# Mutating a minibinder against the Aarhusvirus HNS binding protein

The target is the HNS binding protein from Aarhusvirus: MALTIKQKVSFDVKFVVDSETEQAFESNILEALRDFHAGTRELDGLERHVAIVFLKEGLEAAIRAMIAGLYKGTIKEALLEDLEVASLSPVVVRNV

The starting minibinder is: QNFIKSNEDLREALLDFFSGKYKSSSSSSAKIKLTPEEIEEIIKKALEFLKDRGVDFTEETLRKLFRNA

The two are predicted to dock like this:
Amino acid sequence: MALTIKQKVSFDVKFVVDSETEQAFESNILEALRDFHAGTRELDGLERHVAIVFLKEGLEAAIRAMIAGLYKGTIKEALLEDLEVASLSPVVVRNV
Amino acid sequence: QNFIKSNEDLREALLDFFSGKYKSSSSSSAKIKLTPEEIEEIIKKALEFLKDRGVDFTEETLRKLFRNA
């Protein structure tokens, strides 16, 4: 008879974004959306998601979505390379 | 290449996210699941928001944005 062990691992991170960087990110989102409308640019996966979150919930939410997407892409891949596990659930990123 | 490890990494990511410098292959699995009701609400808000900021979108463009996951 074998044991099946499930565990959850969580950790917090804190970042600081200055006003100049916030404003530049918003300008870049608006430019990307304008180019998408004009037909001169495509928005893929995470770019599209971040743009939609920006339109739905605003700039701070878009920044959080970008960070979450970048973490989900890097952490899961790295863990799957180093862990020989039966399963790994999707990475969850939460606001705190 | 590297995940965000510092405020400086985050600043770089924010400034360059839409420039095409970031490979999104590992993050391409991000899916947006919106109900038809949510889509309609977002369209109404987004058209006004973008118009106020000088981006004159059409309803068709917004629906195109939401159409593909």

All structures and outcomes here come from comparing computed models of the complex, and none is measured.

## The binder's loops and hydrophobic helix faces

With Q1N/S26A applied in the first trial, binding is predicted to improve. Neither original residue holds a steady contact. Now binder A26 rests against target L46, N1 grazes target A78, and binder S27 gains a backbone hydrogen bond to target G69. A methyl group plausibly suits the leucine better than a hydroxyl does, though neither mutation is tested alone. Both enter the working design, the best so far and the basis for the next trial.

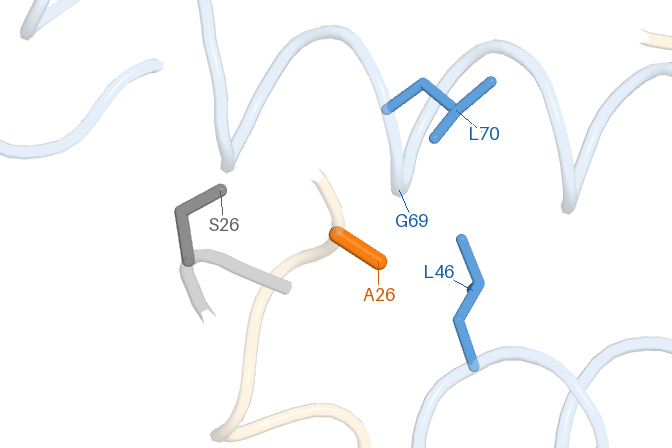
S26A near target L46, G69 and L70, with the old binder laid onto the new pose, the old side chain gray, the new one orange and target residues blue. In every panel, a dashed line is a polar contact in that particular model; the text follows the consensus of the predictions, so the two can differ.

In the models, G20A/T61F appears to compromise binding severely. Binder T61 had lain against target F36 and H37, while G20 only brushed target E47. The mutant cannot be placed reliably on the target, so its contacts offer no explanation. The pair is discarded.

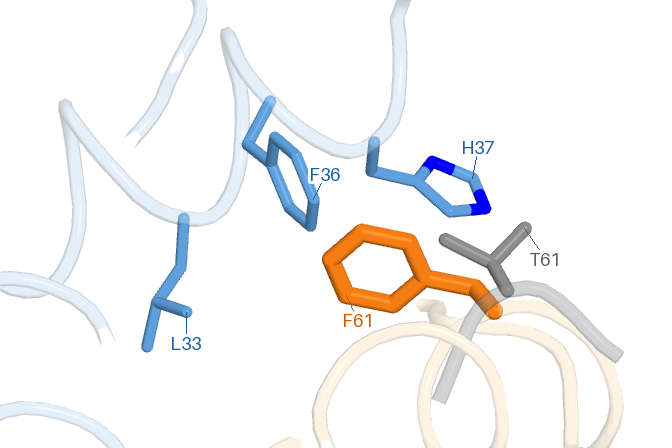
T61F beside target L33, F36 and H37.

L10Q/F66Y is classed as strongly reducing predicted affinity and is dropped. Binder L10 normally nestles among target F15, V17 and I67, and F66 leans on target I52. Both mutations bring polar groups to hydrophobic contacts, a possible cost, but there is no dependable model of the mutant complex to check.

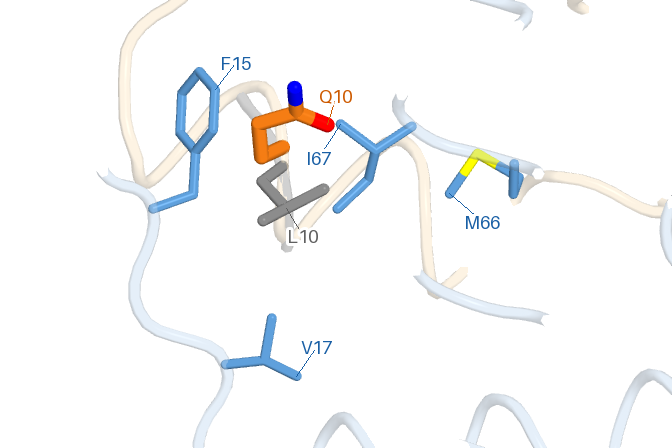
L10Q with target F15, V17, M66 and I67.

With L14A applied, binding is expected to weaken. From the binder's first helix, L14 reaches target V17, T21, F25, I63 and M66, of which alanine reaches only F25. Binder L10 also loses target V17, and the bond to target G69 disappears. The short side chain probably leaves a hydrophobic pocket underfilled, so leucine stays.

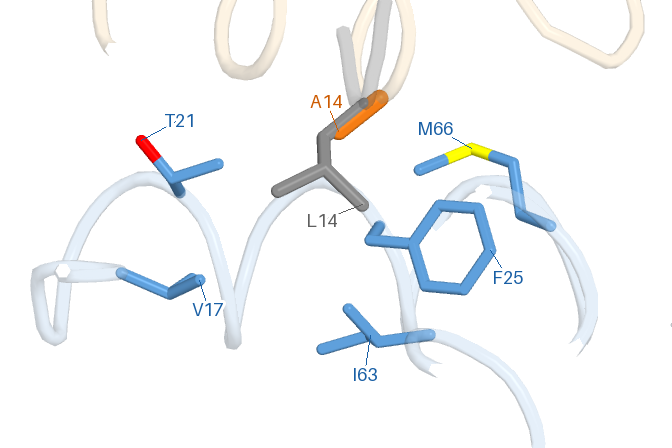
L14A among target V17, T21, F25, I63 and M66.

T61Y appears to compromise modelled binding and is set aside. In the third helix, threonine touches target F36 and H37, whereas tyrosine keeps only H37. Some packing is gained elsewhere, but backbone hydrogen bonds from binder D56 to target H37 and from binder S27 to target G69 are lost. A large ring may fit poorly here, which would also agree with the T61F trial.

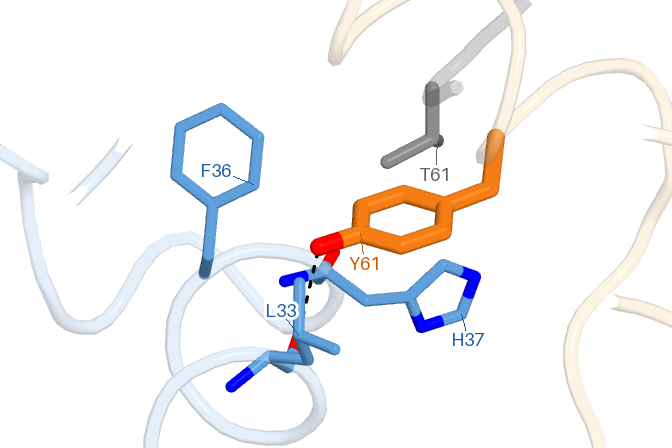
T61Y next to target L33, F36 and H37.

G20K/I42D is classed as about neutral for predicted affinity. In the second helix, I42 had packed against target L55 and K56; aspartate gives up the leucine and forms a salt bridge with the lysine. Binder K20 finds no steady partner, and the loop contacts with target L46 and G69 lapse. Gains and losses may cancel, and the working design is unchanged.

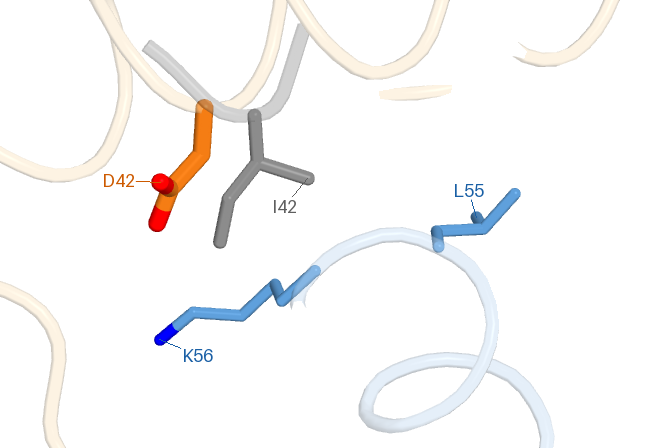
I42D alongside target L55 and K56.

With F18H/K64F applied, predicted binding falls sharply, and the pair is rejected. Binder F18 had been surrounded by target F25, N28, I29, A32, R41 and E47, while K64 lay on target F36. No trustworthy pose emerges for the mutant. The smaller, more polar histidine may fill that broad site poorly, but K64F could also contribute.

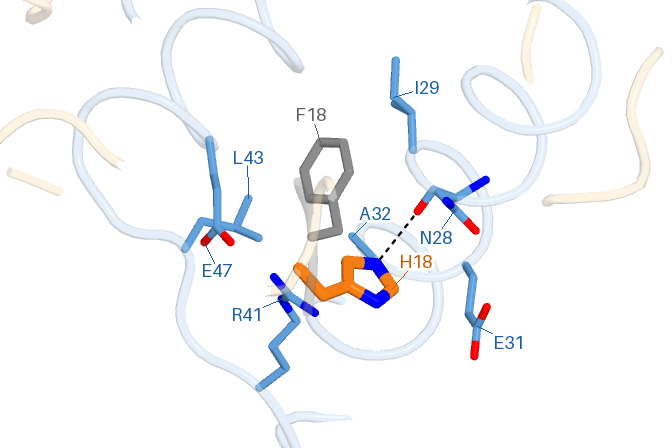
F18H with target N28, I29, E31, A32, R41, L43 and E47.

By the computed comparison, L14S appears to weaken binding. Serine keeps target F25 and M66 and adds a hydrogen bond to target N28, but lets go of target V17, T21 and I63. Binder N7 also finds new hydrogen bonds. Taken with L14A, this suggests that the pocket needs nonpolar bulk, which added polar contacts do not replace. Leucine is retained.

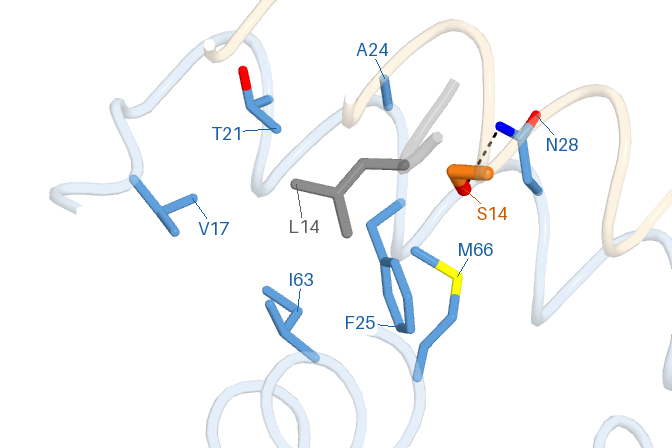
L14S amid target V17, T21, A24, F25, N28, I63 and M66.

## The long loop after the first helix

S27A/F66L is classed as enhancing predicted affinity. Binder S27 had bonded to the backbone of target G69 and touched target K72, whereas A27 merely skims that glycine. Binder L66 keeps the phenylalanine's contact with target I52 but not its backbone bond to target R48. These local losses do not explain the gain, although binder L15 and F18 pick up target T21 and L43, respectively. Both mutations join the working design.

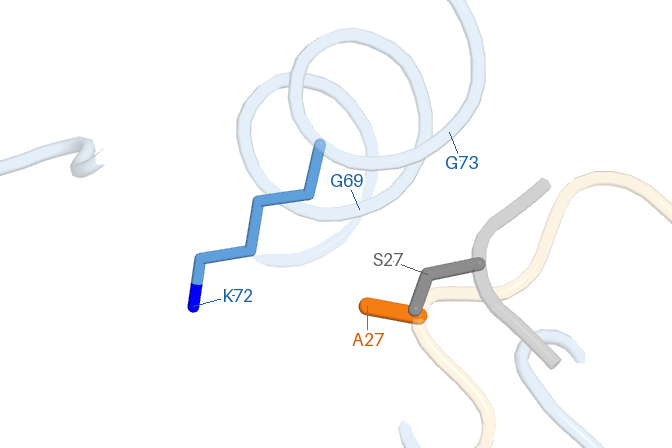
S27A near target G69, K72 and G73.

With S24P applied, binding is expected to stay about the same. Neither serine nor proline steadily touches the target from this loop position, which may be why the stiffer residue is tolerated. Binder F18 loses target R41 and L43 at no evident cost. The mutation is not kept.

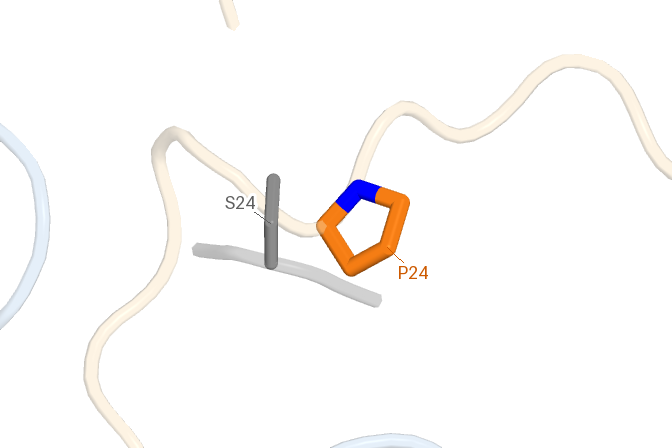
S24P, with no target residue close enough to draw.

In the predictions, A30V appears to boost binding. Alanine has no lasting contact, but valine reaches target L46 and H49, and the backbone hydrogen bond between binder A27 and target G69 forms. The branched side chain probably anchors the loop on a nonpolar patch, outweighing the packing that binder F18 and L65 lose on target L43. A30V is carried forward.

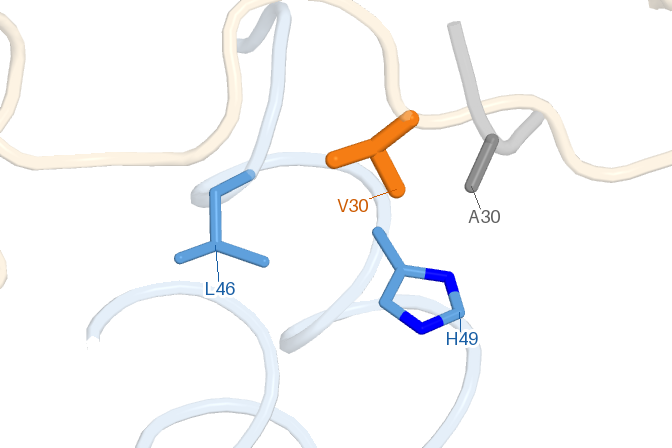
A30V beside target L46 and H49.

## The N-terminal loop and first helix

I4P/N68G is classed as reducing predicted affinity and is left out. Proline preserves the contacts of binder I4 with target F15 and Y71 and adds target L70, while binder position 68 only grazes target R48 either way. The bond from binder A27 to target G69 is lost, however, and may matter more than the added packing.

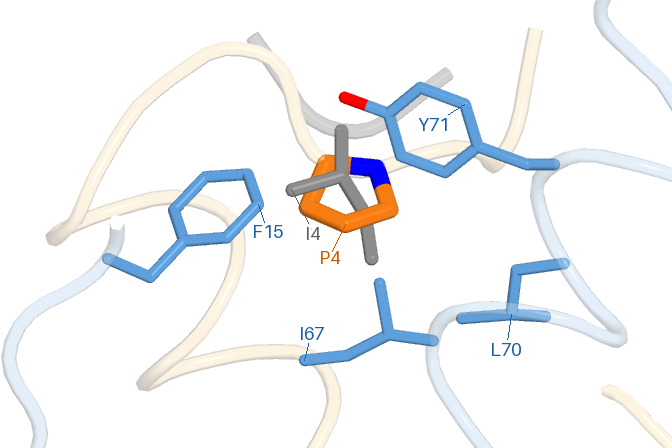
I4P with target F15, I67, L70 and Y71.

With I4P/R11K applied, modelled binding is again reduced. Proline makes the same contacts as before, and binder K11 scarcely reaches target T21, where arginine had rested. The bond to target G69 vanishes once more. I4P is the likely common cause, although it is never tested alone, and neither mutation is adopted.

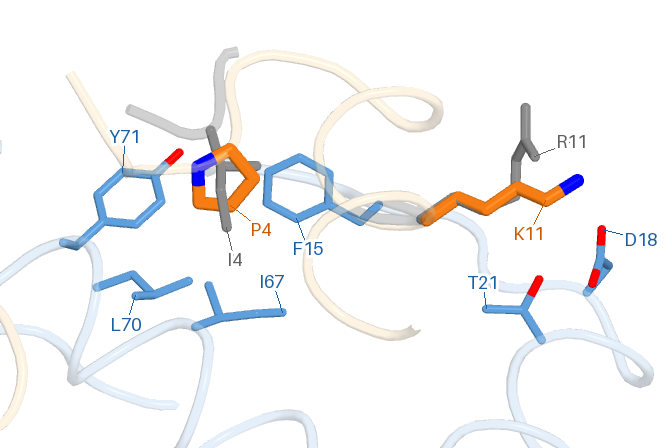
I4P/R11K near target F15, D18, T21, I67, L70 and Y71.

L14F/L66K appears to compromise computed binding heavily, and the working design stands. Binder L14 had filled the pocket around target F25 and M66, and L66 had covered target I52. A rigid ring might crowd the first site, or a charge might disfavor the second. Without a credible bound structure, these remain guesses.

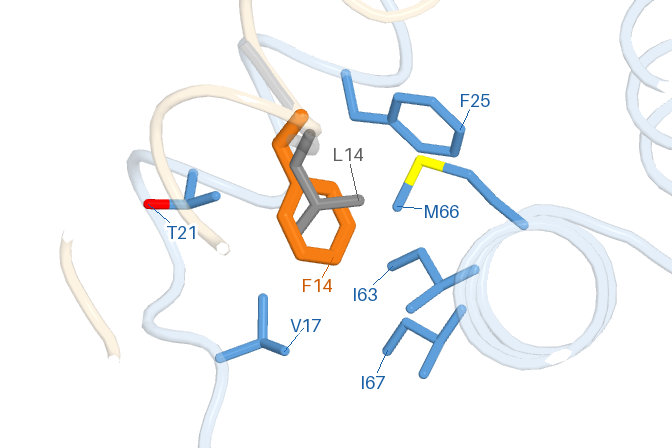
L14F among target V17, T21, F25, I63, M66 and I67.

S19P is classed as lowering predicted affinity and is not retained. Serine has no steady contact, and proline gains one with target N28. Despite other gains, binder F17 loses target F25, F18 loses target R41, and A26 loses target L46. Proline lacks a backbone amide hydrogen and may distort the end of the first helix, shifting its neighbors.

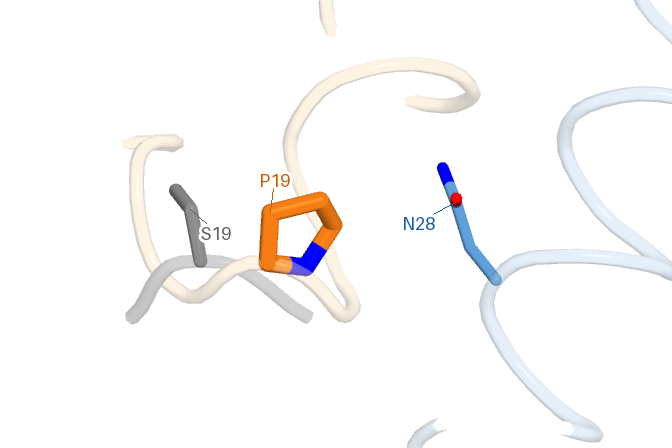
S19P next to target N28.

## Helix faces and their adjoining loops

With L50I/V55D applied, binding is predicted to drop steeply, so both mutations are discarded. Binder L50 had met target L55, which isoleucine no longer holds. Binder V55 had packed against target L30 and R34, and aspartate trades this for a salt bridge with the arginine. The charge pair seemingly cannot repay the packing lost across both sites.

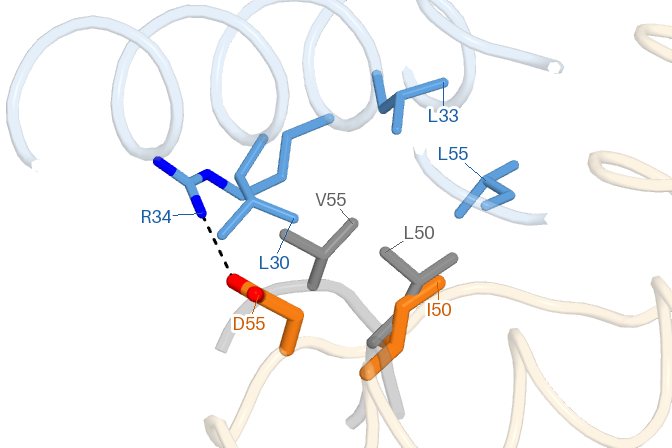
L50I/V55D with target L30, L33, R34 and L55.

In the models, S28E appears to be neutral. Neither residue makes a stable contact from this binder loop position, so the new charge presumably has little to act on. The working design keeps serine.

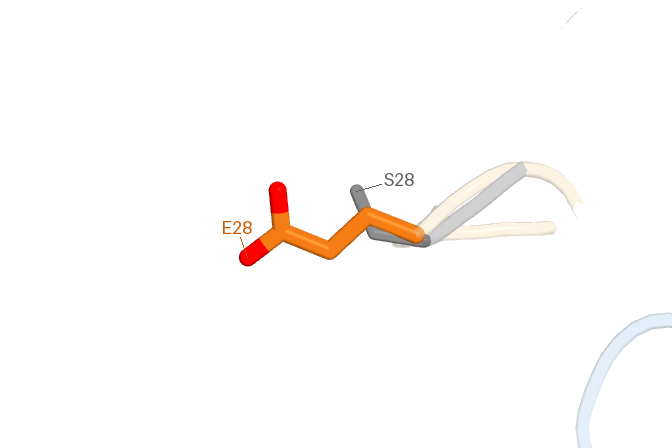
S28E, with no target residue near enough to be shown.

N7W/L62N is classed as greatly reducing predicted affinity and is rejected. Tryptophan spreads over target V16, V17 and T21 but forfeits the hydrogen bond from binder N7 to the backbone of target V16. Binder L10 also loses target V17, and A27 its bond to target G69. Binder position 62 hardly meets target L55 in either form, though a polar residue there might unsettle the binder's own fold. Either mutation could be responsible.

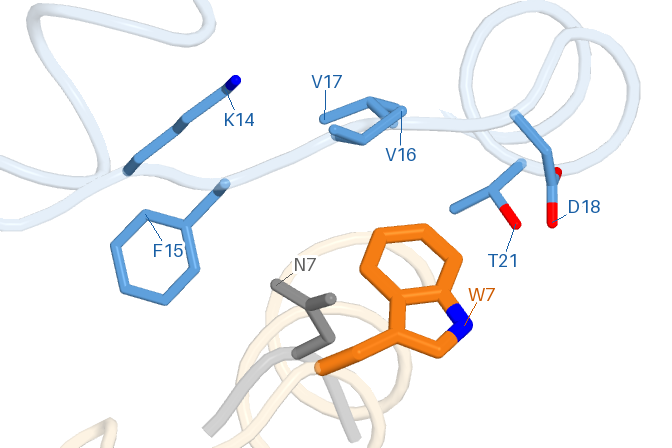
N7W beside target K14, F15, V16, V17, D18 and T21.

## The interface as a whole

The best design carries Q1N/S26A/S27A/A30V/F66L. Its interface is modelled with confidence, and its predicted binding is far better than that of the starting design.

Its sequence is: NNFIKSNEDLREALLDFFSGKYKSSAASSVKIKLTPEEIEEIIKKALEFLKDRGVDFTEETLRKLLRNA

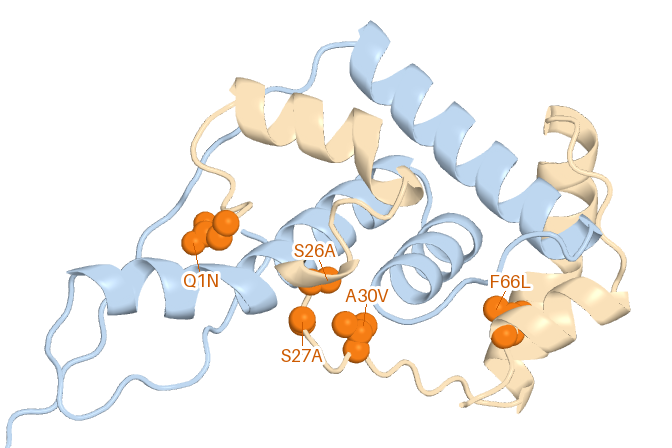
The final complex, with the target pale blue, the binder pale orange and side chains that differ from the start as orange spheres.

The predictions favor a hydrophobic face on the binder's first helix, with L10, L14, F17 and F18 covering the target surface around F15, V17, F25 and M66. The evidence is clearest for leucine at binder position 14, where both alanine and serine fall short. Around this face, the favored design keeps binder N7 bonded to the target backbone, a compact T61 by target F36 and H37, and nonpolar side chains at binder positions 50, 55 and 66, though most of that evidence comes from paired mutations.

In the binder's long loop, the predictions favor small nonpolar residues facing target L46 and H49, most clearly valine at position 30. The backbone bond to target G69 often accompanies better predicted binding, but one improvement comes without it. They weigh against polar replacements at the main hydrophobic contacts, aromatic rings at binder position 61, and proline at position 19 and probably at 4. A new hydrogen bond or salt bridge brings no predicted gain here when it costs existing hydrophobic packing.